Biochemist: The target is a Rap1a immunity protein domain-containing protein from Halieaceae.

Target sequence: MNRLIIAAAWLFASISTQAALTVDGYRDMQAKHGEDNEVLEIQVGMYVDGLLDGLFMISRDLPEEKRGWCIPDDEEITLDLALELFKEELSVRNAEYTEFSELGIQVPFSLVMVDALQRHYPCKS

Starting nanobody, numbered sequentially: QVQLQESGGGLVQAGGSLRLSCAASERDDSIIFMGWFRQAPGREREFLAQIDLYGGSTYYAESVKDRTTISRDNAKNTVYLEMNNLNADDTGIYFCAALKFRKGRYRELPLYWGQGTQVTVSS

A model of the two together, with the target as the first chain:
């Protein structure tokens, strides 16, 4: 059996099952694998880095009322800060996300990240 | 406010298939995903399937994923549920749901429900 074909199938299967990271998927990784699963921590980091790049690239062309955040020019949103804001947003809305999880609803990680950015960087008006 | 209209319910023979539609009354770009639920008599509402309206990602309840397909037609603002190999346990009211996200300071995640459509599986 060709080892490259098996490896490729594994990679494609992983990509297919995680095409859109969800709140339940993130919580499950934290609960089941703990702090010793560096591969999953790296995968979350790569996902967040790509997510932020896409969000900020597109948001340059959006008016403030549509994106809903205003990051100061002298502030940088690093990966670590973004994850901190994400985790805080999960905690603030824990009851809502628990209700969605109990209903079986899959909430995108990206939705929570947008919520976190909008909460922590409101536009002055 | 978006309104959801289910259609395609009715009487189905065991071993048959159902195909449900859920039409949103207007185009609403704030809808993030739409999904299908069902409620059998005397039971709690059960998640079946969900489709993300951005990238088209789909999610299925494990109990039905081998025989269930959710799909969309963005031009018609419509989401479809197909389920095959029906049995008596599939009898119930099938609900469409939509989750909206509002940007800016409006931070509610309102979940909207259709009125439901009855599916009855005869043995």
């Amino acid at each position: 059996m060709n080892r490259l074909i098996i490896a490729a199938a594994w990679l494609f299967a992983s990509i297919s099952t995680q095409a859109a990271l969800t709140v339940d998927g993130y919580r499950d990784m934290q609960a089941k694998h703990g702090e010793d699963n560096e591969v999953l921590e790296i995968q979350v980091g790569m996902y967040v880095d790509g997510l932020l790049d896409g969000l900020f690239m597109i948001s340059r062309d959006l008016p403030e009322e549509k994106r809903g955040w205003c990051i100061p020019d002298d502030e940088e949103i690093t990966l670590d800060l973004a994850l901190e804001l994400f985790k805080e947003e999960l905690s603030v809305r824990n009851a809502e996300y628990t209700e969605f999880s109990e209903l079986g609803i899959q909430v995108p990680f990206s939705l929570v990240m947008v919520d976190a950015l909008q909460r922590h960087y409101p536009c002055k008006s | 406010q978006v309104q959801l209209q289910e259609s395609g319910g009715g009487l189905v023979q065991a071993g048959g298939s159902l195909r449900l539609s859920c039409a949103a009354s207007e185009r609403d770009d704030s809808i993030i995903f739409m999904g299908w639920f069902r409620q059998a008599p005397g039971r709690e509402r059960e998640f079946l399937a969900q489709i993300d309206l951005y990238g088209g990602s789909t999610y299925y309840a494990e109990s039905v994923k081998d025989r269930t397909t959710i799909s969309r037609d963005n031009a018609k603002n419509t989401v479809y549920l197909e389920m095959n190999n029906l049995n008596a346990d599939d009898t119930g009211i099938y609900f469409c749901a939509a989750l909206k996200f509002r940007k800016g300071r409006y931070r509610e995640l309102p979940l909207y429900w259709g009125q439901g459509t009855q599916v009855t599986v005869s043995s």

Structural biologist: Every structure and binding effect here is a prediction, not a measurement.

Biochemist: What does R105P do in the binder's CDR3?

Structural biologist: Predicted affinity is higher, so this variant becomes the template for further edits. Neither arginine nor proline holds a steady target contact, but binder Tyr106 gains a backbone hydrogen bond to target Arg93, and binder Leu109 settles against that same arginine. Proline may act indirectly, by restricting the loop's shape.

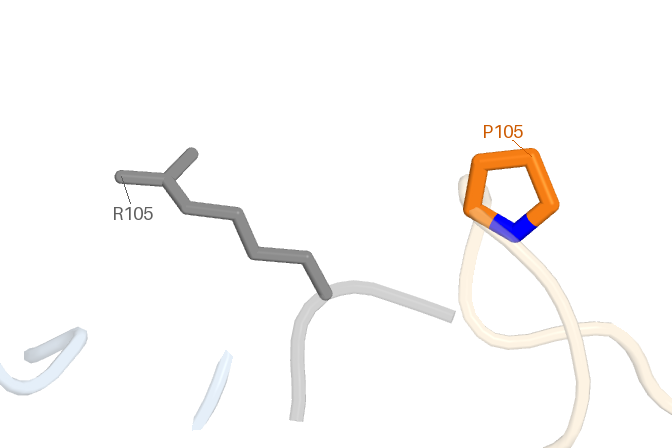
R105P, with the old side chain gray and the new one orange; target residues, blue in other close-ups, are too distant to appear. Dashes in these pictures mark polar contacts in a single prediction; a bond that most other predictions lack is treated as absent in the text.

Biochemist: And L109A, further along CDR3?

Structural biologist: It underperforms in silico. Leucine lies against target Arg93, Tyr97 and Phe100, while alanine keeps none of these contacts, probably because it is too short. The loop's backbone hydrogen bonds to Arg93 also disappear.

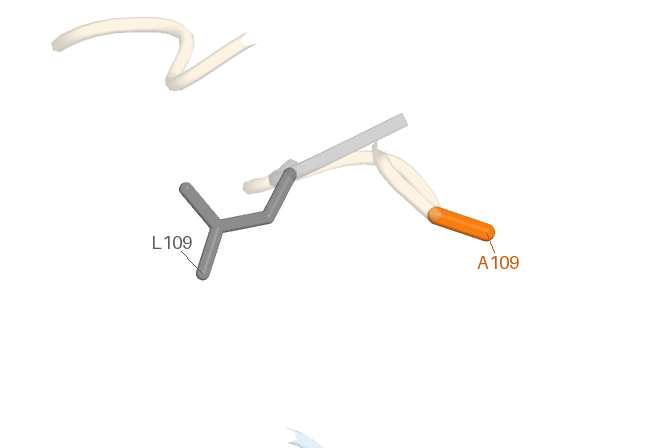
L109A, with no target residue near enough to show.

Biochemist: How about L109V?

Structural biologist: The calculation disfavors it, so leucine stays. Valine touches target Glu96 and Phe100 but loses Arg93 and Tyr97. Hydrophobicity alone seems insufficient without a shape that fits this aromatic patch.

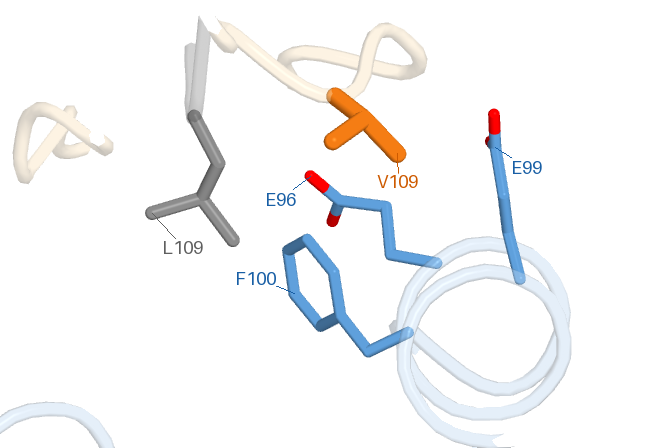
L109V beside target Glu96, Glu99 and Phe100.

Biochemist: What happens with F33L/Y106P, in CDR1 and CDR3?

Structural biologist: The modelled interface improves, and both edits enter the template. Binder Leu33 keeps phenylalanine's nonpolar contact with target Ile105. Binder Pro106 gives up tyrosine's backbone hydrogen bond to target Arg93, while binder Leu109 now reaches target Leu111. A stiffer loop might help, but neither edit can be credited separately.

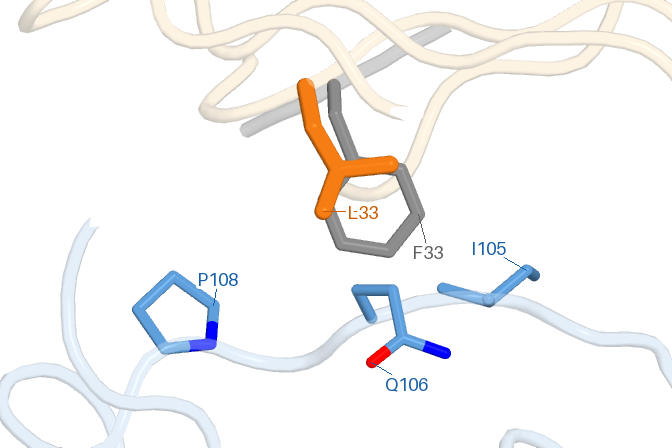
F33L beside target Ile105, Gln106 and Pro108.

Biochemist: In CDR2, how does D52E fare?

Structural biologist: Predicted affinity is about the same, so the template stands. Aspartate only grazes target Pro108; the longer glutamate makes fuller contact, with no evident benefit.

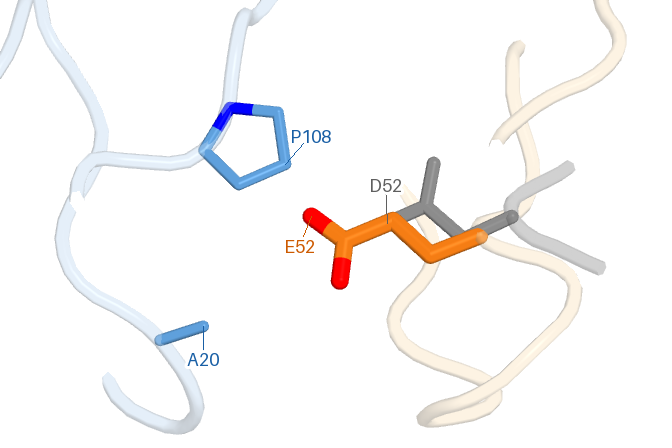
D52E near target Ala20 and Pro108.

Biochemist: And S57G, in the same loop?

Structural biologist: The calculation is essentially indifferent, and serine stays. Glycine loses serine's faint contacts with target Ala19 and Ala20, which apparently contribute little.

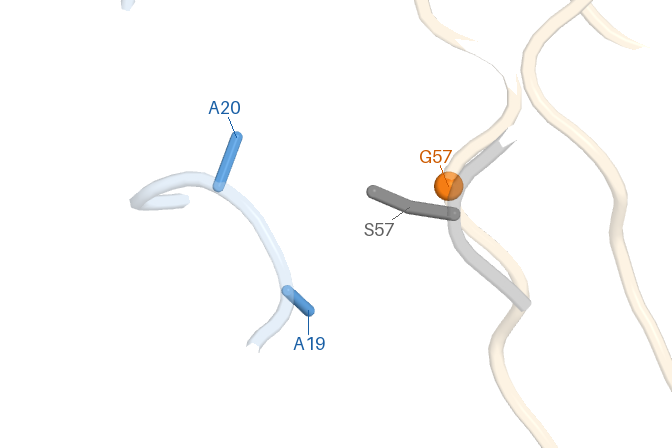
S57G near target Ala19 and Ala20.

Biochemist: What about removing a CDR2 hydroxyl with Y54F?

Structural biologist: It roughly matches the template in silico and is not kept. Neither ring engages the target steadily, so there is no lasting interface hydrogen bond to lose.

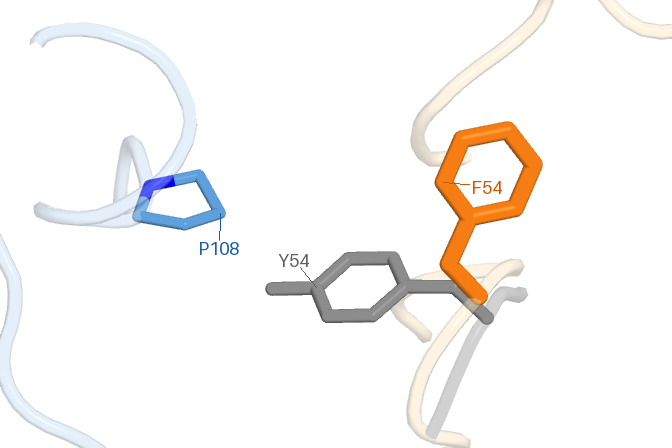
Y54F with target Pro108.

Biochemist: Back at binder position 57, what does S57Q do?

Structural biologist: It is expected to leave affinity about level, so serine remains. Glutamine rests against target Ala19, which serine merely brushes. Neither shortening nor lengthening this side chain matters much, suggesting a tolerant edge of the interface.

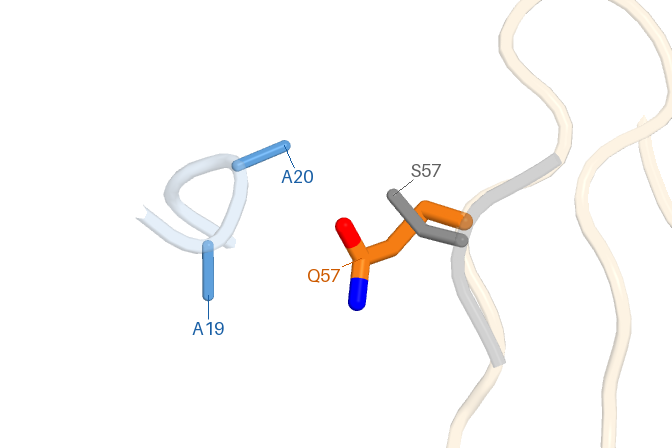
S57Q beside target Ala19 and Ala20.

Biochemist: How does K103P in CDR3 compare?

Structural biologist: The modelled interface is about as good, and the template keeps lysine. Both residues skim target Glu65, Lys66, Arg67 and Gln118; lysine also brushes Gly68. Removing a positive charge near basic residues could ease repulsion, but these contacts seem too slight to matter.

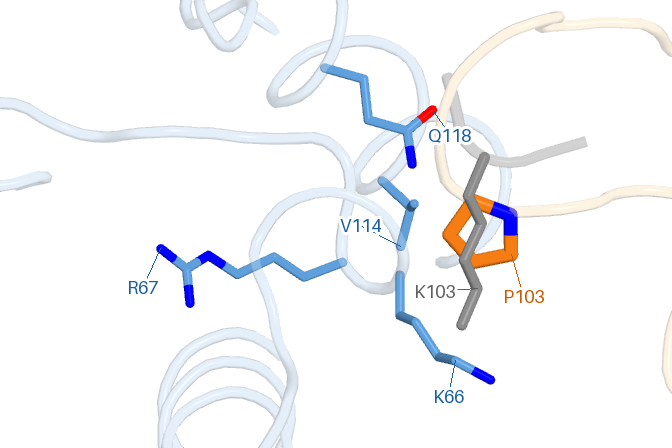
K103P near target Lys66, Arg67, Val114 and Gln118.

Biochemist: What comes of I32F/D52E/Y54G/P105R, spanning all three CDRs?

Structural biologist: This variant underperforms in silico and is dropped. Binder Phe32 meets target Leu111 as isoleucine does, binder Glu52 leans on target Pro108, and binder positions 54 and 105 still lack steady partners. Elsewhere, binder Phe101 loses target Asp115, and binder Arg107 loses its packing with target Gln118 and Arg119. Undoing the previously favored proline is a plausible cause, although the other edits may contribute.

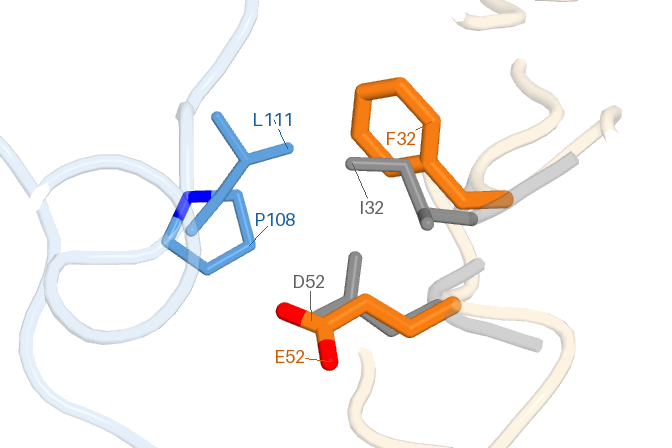
I32F/D52E with target Pro108 and Leu111.

Biochemist: And L33Q/F101L, in CDR1 and CDR3?

Structural biologist: Predicted affinity is far lower, so the template is unchanged. Binder Gln33 exchanges leucine's nonpolar contact with target Ile105 for a hydrogen bond to the backbone of target Gln106. Binder Leu101 loses phenylalanine's hold on target Leu111, Val114 and Asp115. Binder Ile32 and Leu109 also part from target Leu111 and Tyr97, respectively. The hydrogen bond probably cannot repay so much lost packing, but this variant cannot separate the edits.

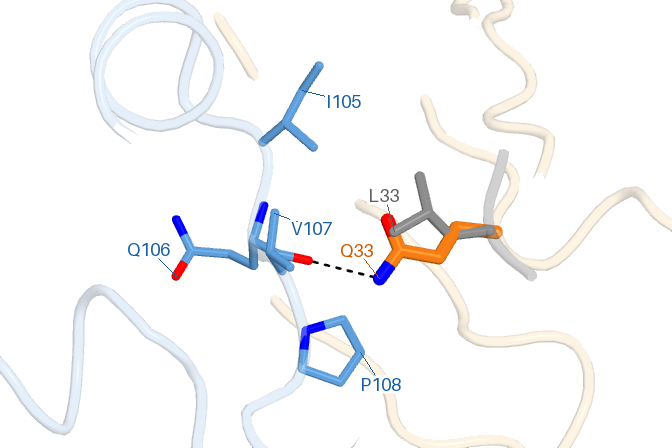
L33Q beside target Ile105, Gln106, Val107 and Pro108.

Biochemist: What does R107N/L109Q do within CDR3?

Structural biologist: The modelled interface deteriorates, and neither edit is kept. Binder Arg107 sits near the like charges of target Arg93 and Arg119, yet makes a backbone hydrogen bond to Arg93 and touches Gln118 and Arg119. Asparagine retains none of this. Binder Gln109 only grazes target Glu99, abandoning leucine's site on Arg93, Tyr97, Phe100 and Leu111. A polar amide likely suits that largely hydrophobic patch poorly, though either edit could be responsible.

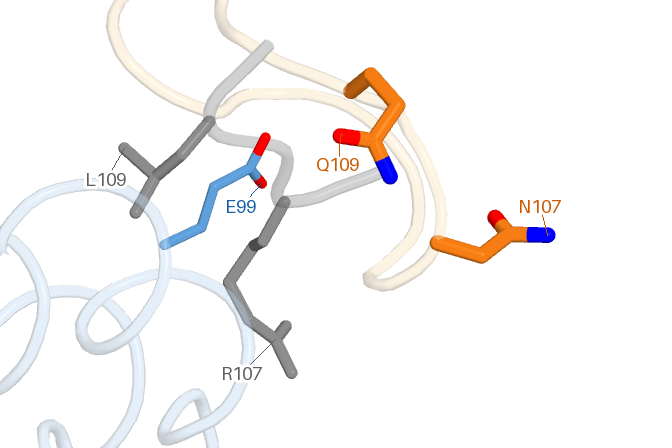
R107N/L109Q with target Glu99.

Biochemist: How about D52E/G55S/L109P/P110V, across CDR2 and CDR3?

Structural biologist: The combination is expected to enhance affinity and becomes the template. Binder Pro109 sheds leucine's packing against target Arg93, Tyr97 and Phe100, but keeps target Leu111 and accepts a backbone hydrogen bond from Arg93. Binder Arg107 switches its backbone hydrogen bond from target Arg93 to Gln118, and binder Pro105 now meets target Gly68 and Gln118. Binder Glu52, like aspartate, just skims target Pro108, while binder positions 55 and 110 have no steady contact before or after. This suggests a reseated CDR3, without isolating any edit.

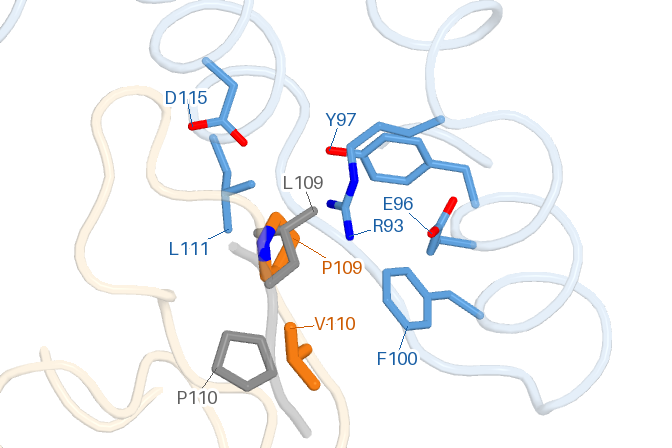
L109P/P110V with target Arg93, Glu96, Tyr97, Phe100, Leu111 and Asp115.

Biochemist: What does F101L do alone, in this CDR3?

Structural biologist: It outperforms the template in silico and is carried forward. Leucine keeps phenylalanine's contact with target Leu111, and binder Pro109 gains target Phe100. The smaller side chain may let the loop settle closer. The same edit belongs to the strongly disfavored L33Q/F101L variant, so that loss may reflect Gln33, the earlier loop arrangement, or both.

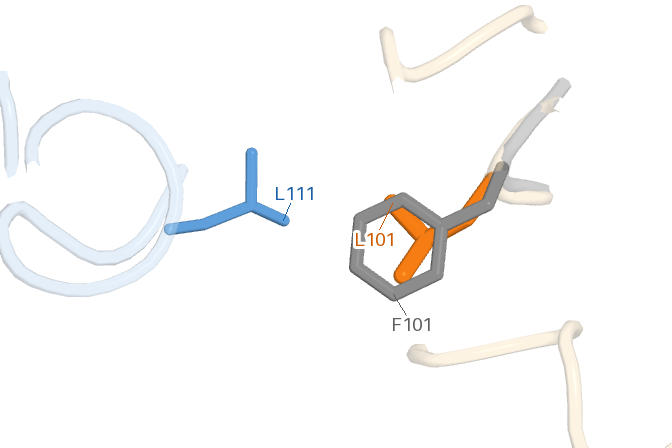
F101L beside target Leu111.

Biochemist: And P106Y/P109L, restoring the starting residues at those CDR3 positions?

Structural biologist: The calculation strongly disfavors it, so both prolines stay. In the template, binder Pro106 lies against target Asp115 and Arg119, whereas tyrosine finds no steady partner. Binder Leu109 retains target Phe100 and Leu111 but loses Tyr97 and the backbone hydrogen bond to Arg93. Binder Leu101 and Pro105 lose their contacts too. Binder Arg107 gains a salt bridge with target Asp115 and a backbone hydrogen bond to Arg93, apparently too little compensation. The prolines may jointly position the whole loop.

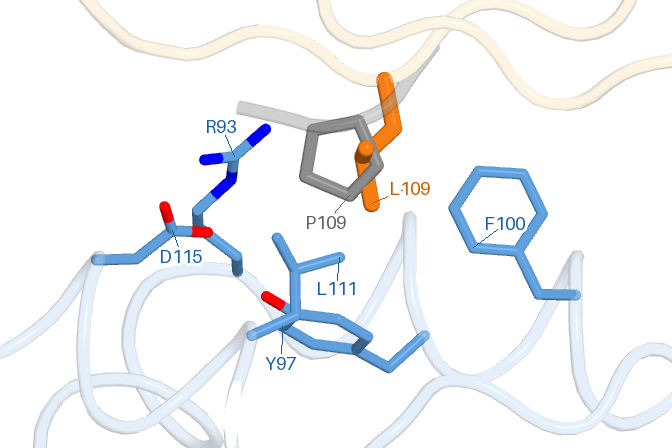
P109L among target Arg93, Tyr97, Phe100, Leu111 and Asp115.

Biochemist: Which design comes out best overall?

Structural biologist: The one carrying F33L/D52E/G55S/F101L/R105P/Y106P/L109P/P110V. Its predicted affinity is far higher than the starting nanobody's, and its interface is modelled with confidence.

Final sequence: QVQLQESGGGLVQAGGSLRLSCAASERDDSIILMGWFRQAPGREREFLAQIELYSGSTYYAESVKDRTTISRDNAKNTVYLEMNNLNADDTGIYFCAALKLRKGPPREPVLYWGQGTQVTVSS

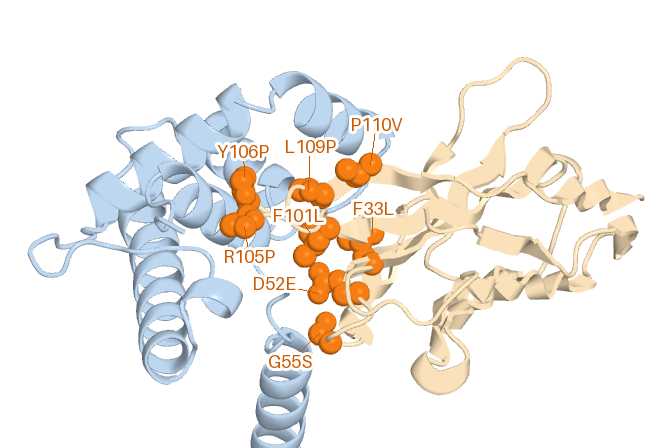
The final complex, with the target pale blue, the binder pale orange and side chains that differ from the start as orange spheres.

Biochemist: What does this target want from a binder?

Structural biologist: The predictions favor a proline-rich CDR3 fitted against the target's helices. Binder Pro109 covers target Tyr97, Phe100 and Leu111, supported by aliphatic side chains: binder Leu99 on Phe100, and binder Ile32 and Leu101 on target Leu111. Binder Pro105 meets target Gly68 and Gln118, and binder Pro106 meets target Asp115 and Arg119.

Polar contacts complete the fit. The backbone of binder Arg107 hydrogen-bonds to target Asp115 and Gln118, and that of binder Pro109 to target Arg93. The binder's acidic Glu108 forms salt bridges with target Arg93 and Arg119, despite lying near target Glu89.

The binder's hydrophobic Phe37, Phe47, Leu111 and Trp113 cover target Leu103 through Ile105, while binder Gln50 and Tyr59 engage target Gln106. These binder positions, like Glu108, are never edited, so their value is inferred from contacts alone.

The calculations argue against alanine or valine at binder position 109, against the polar combinations L33Q/F101L and R107N/L109Q, and against undoing the introduced prolines. Single edits at binder positions 52, 54, 57 and 103 make little predicted difference. Above all, the predictions favor preserving the fit of the whole CDR3 over gaining any one hydrogen bond or salt bridge.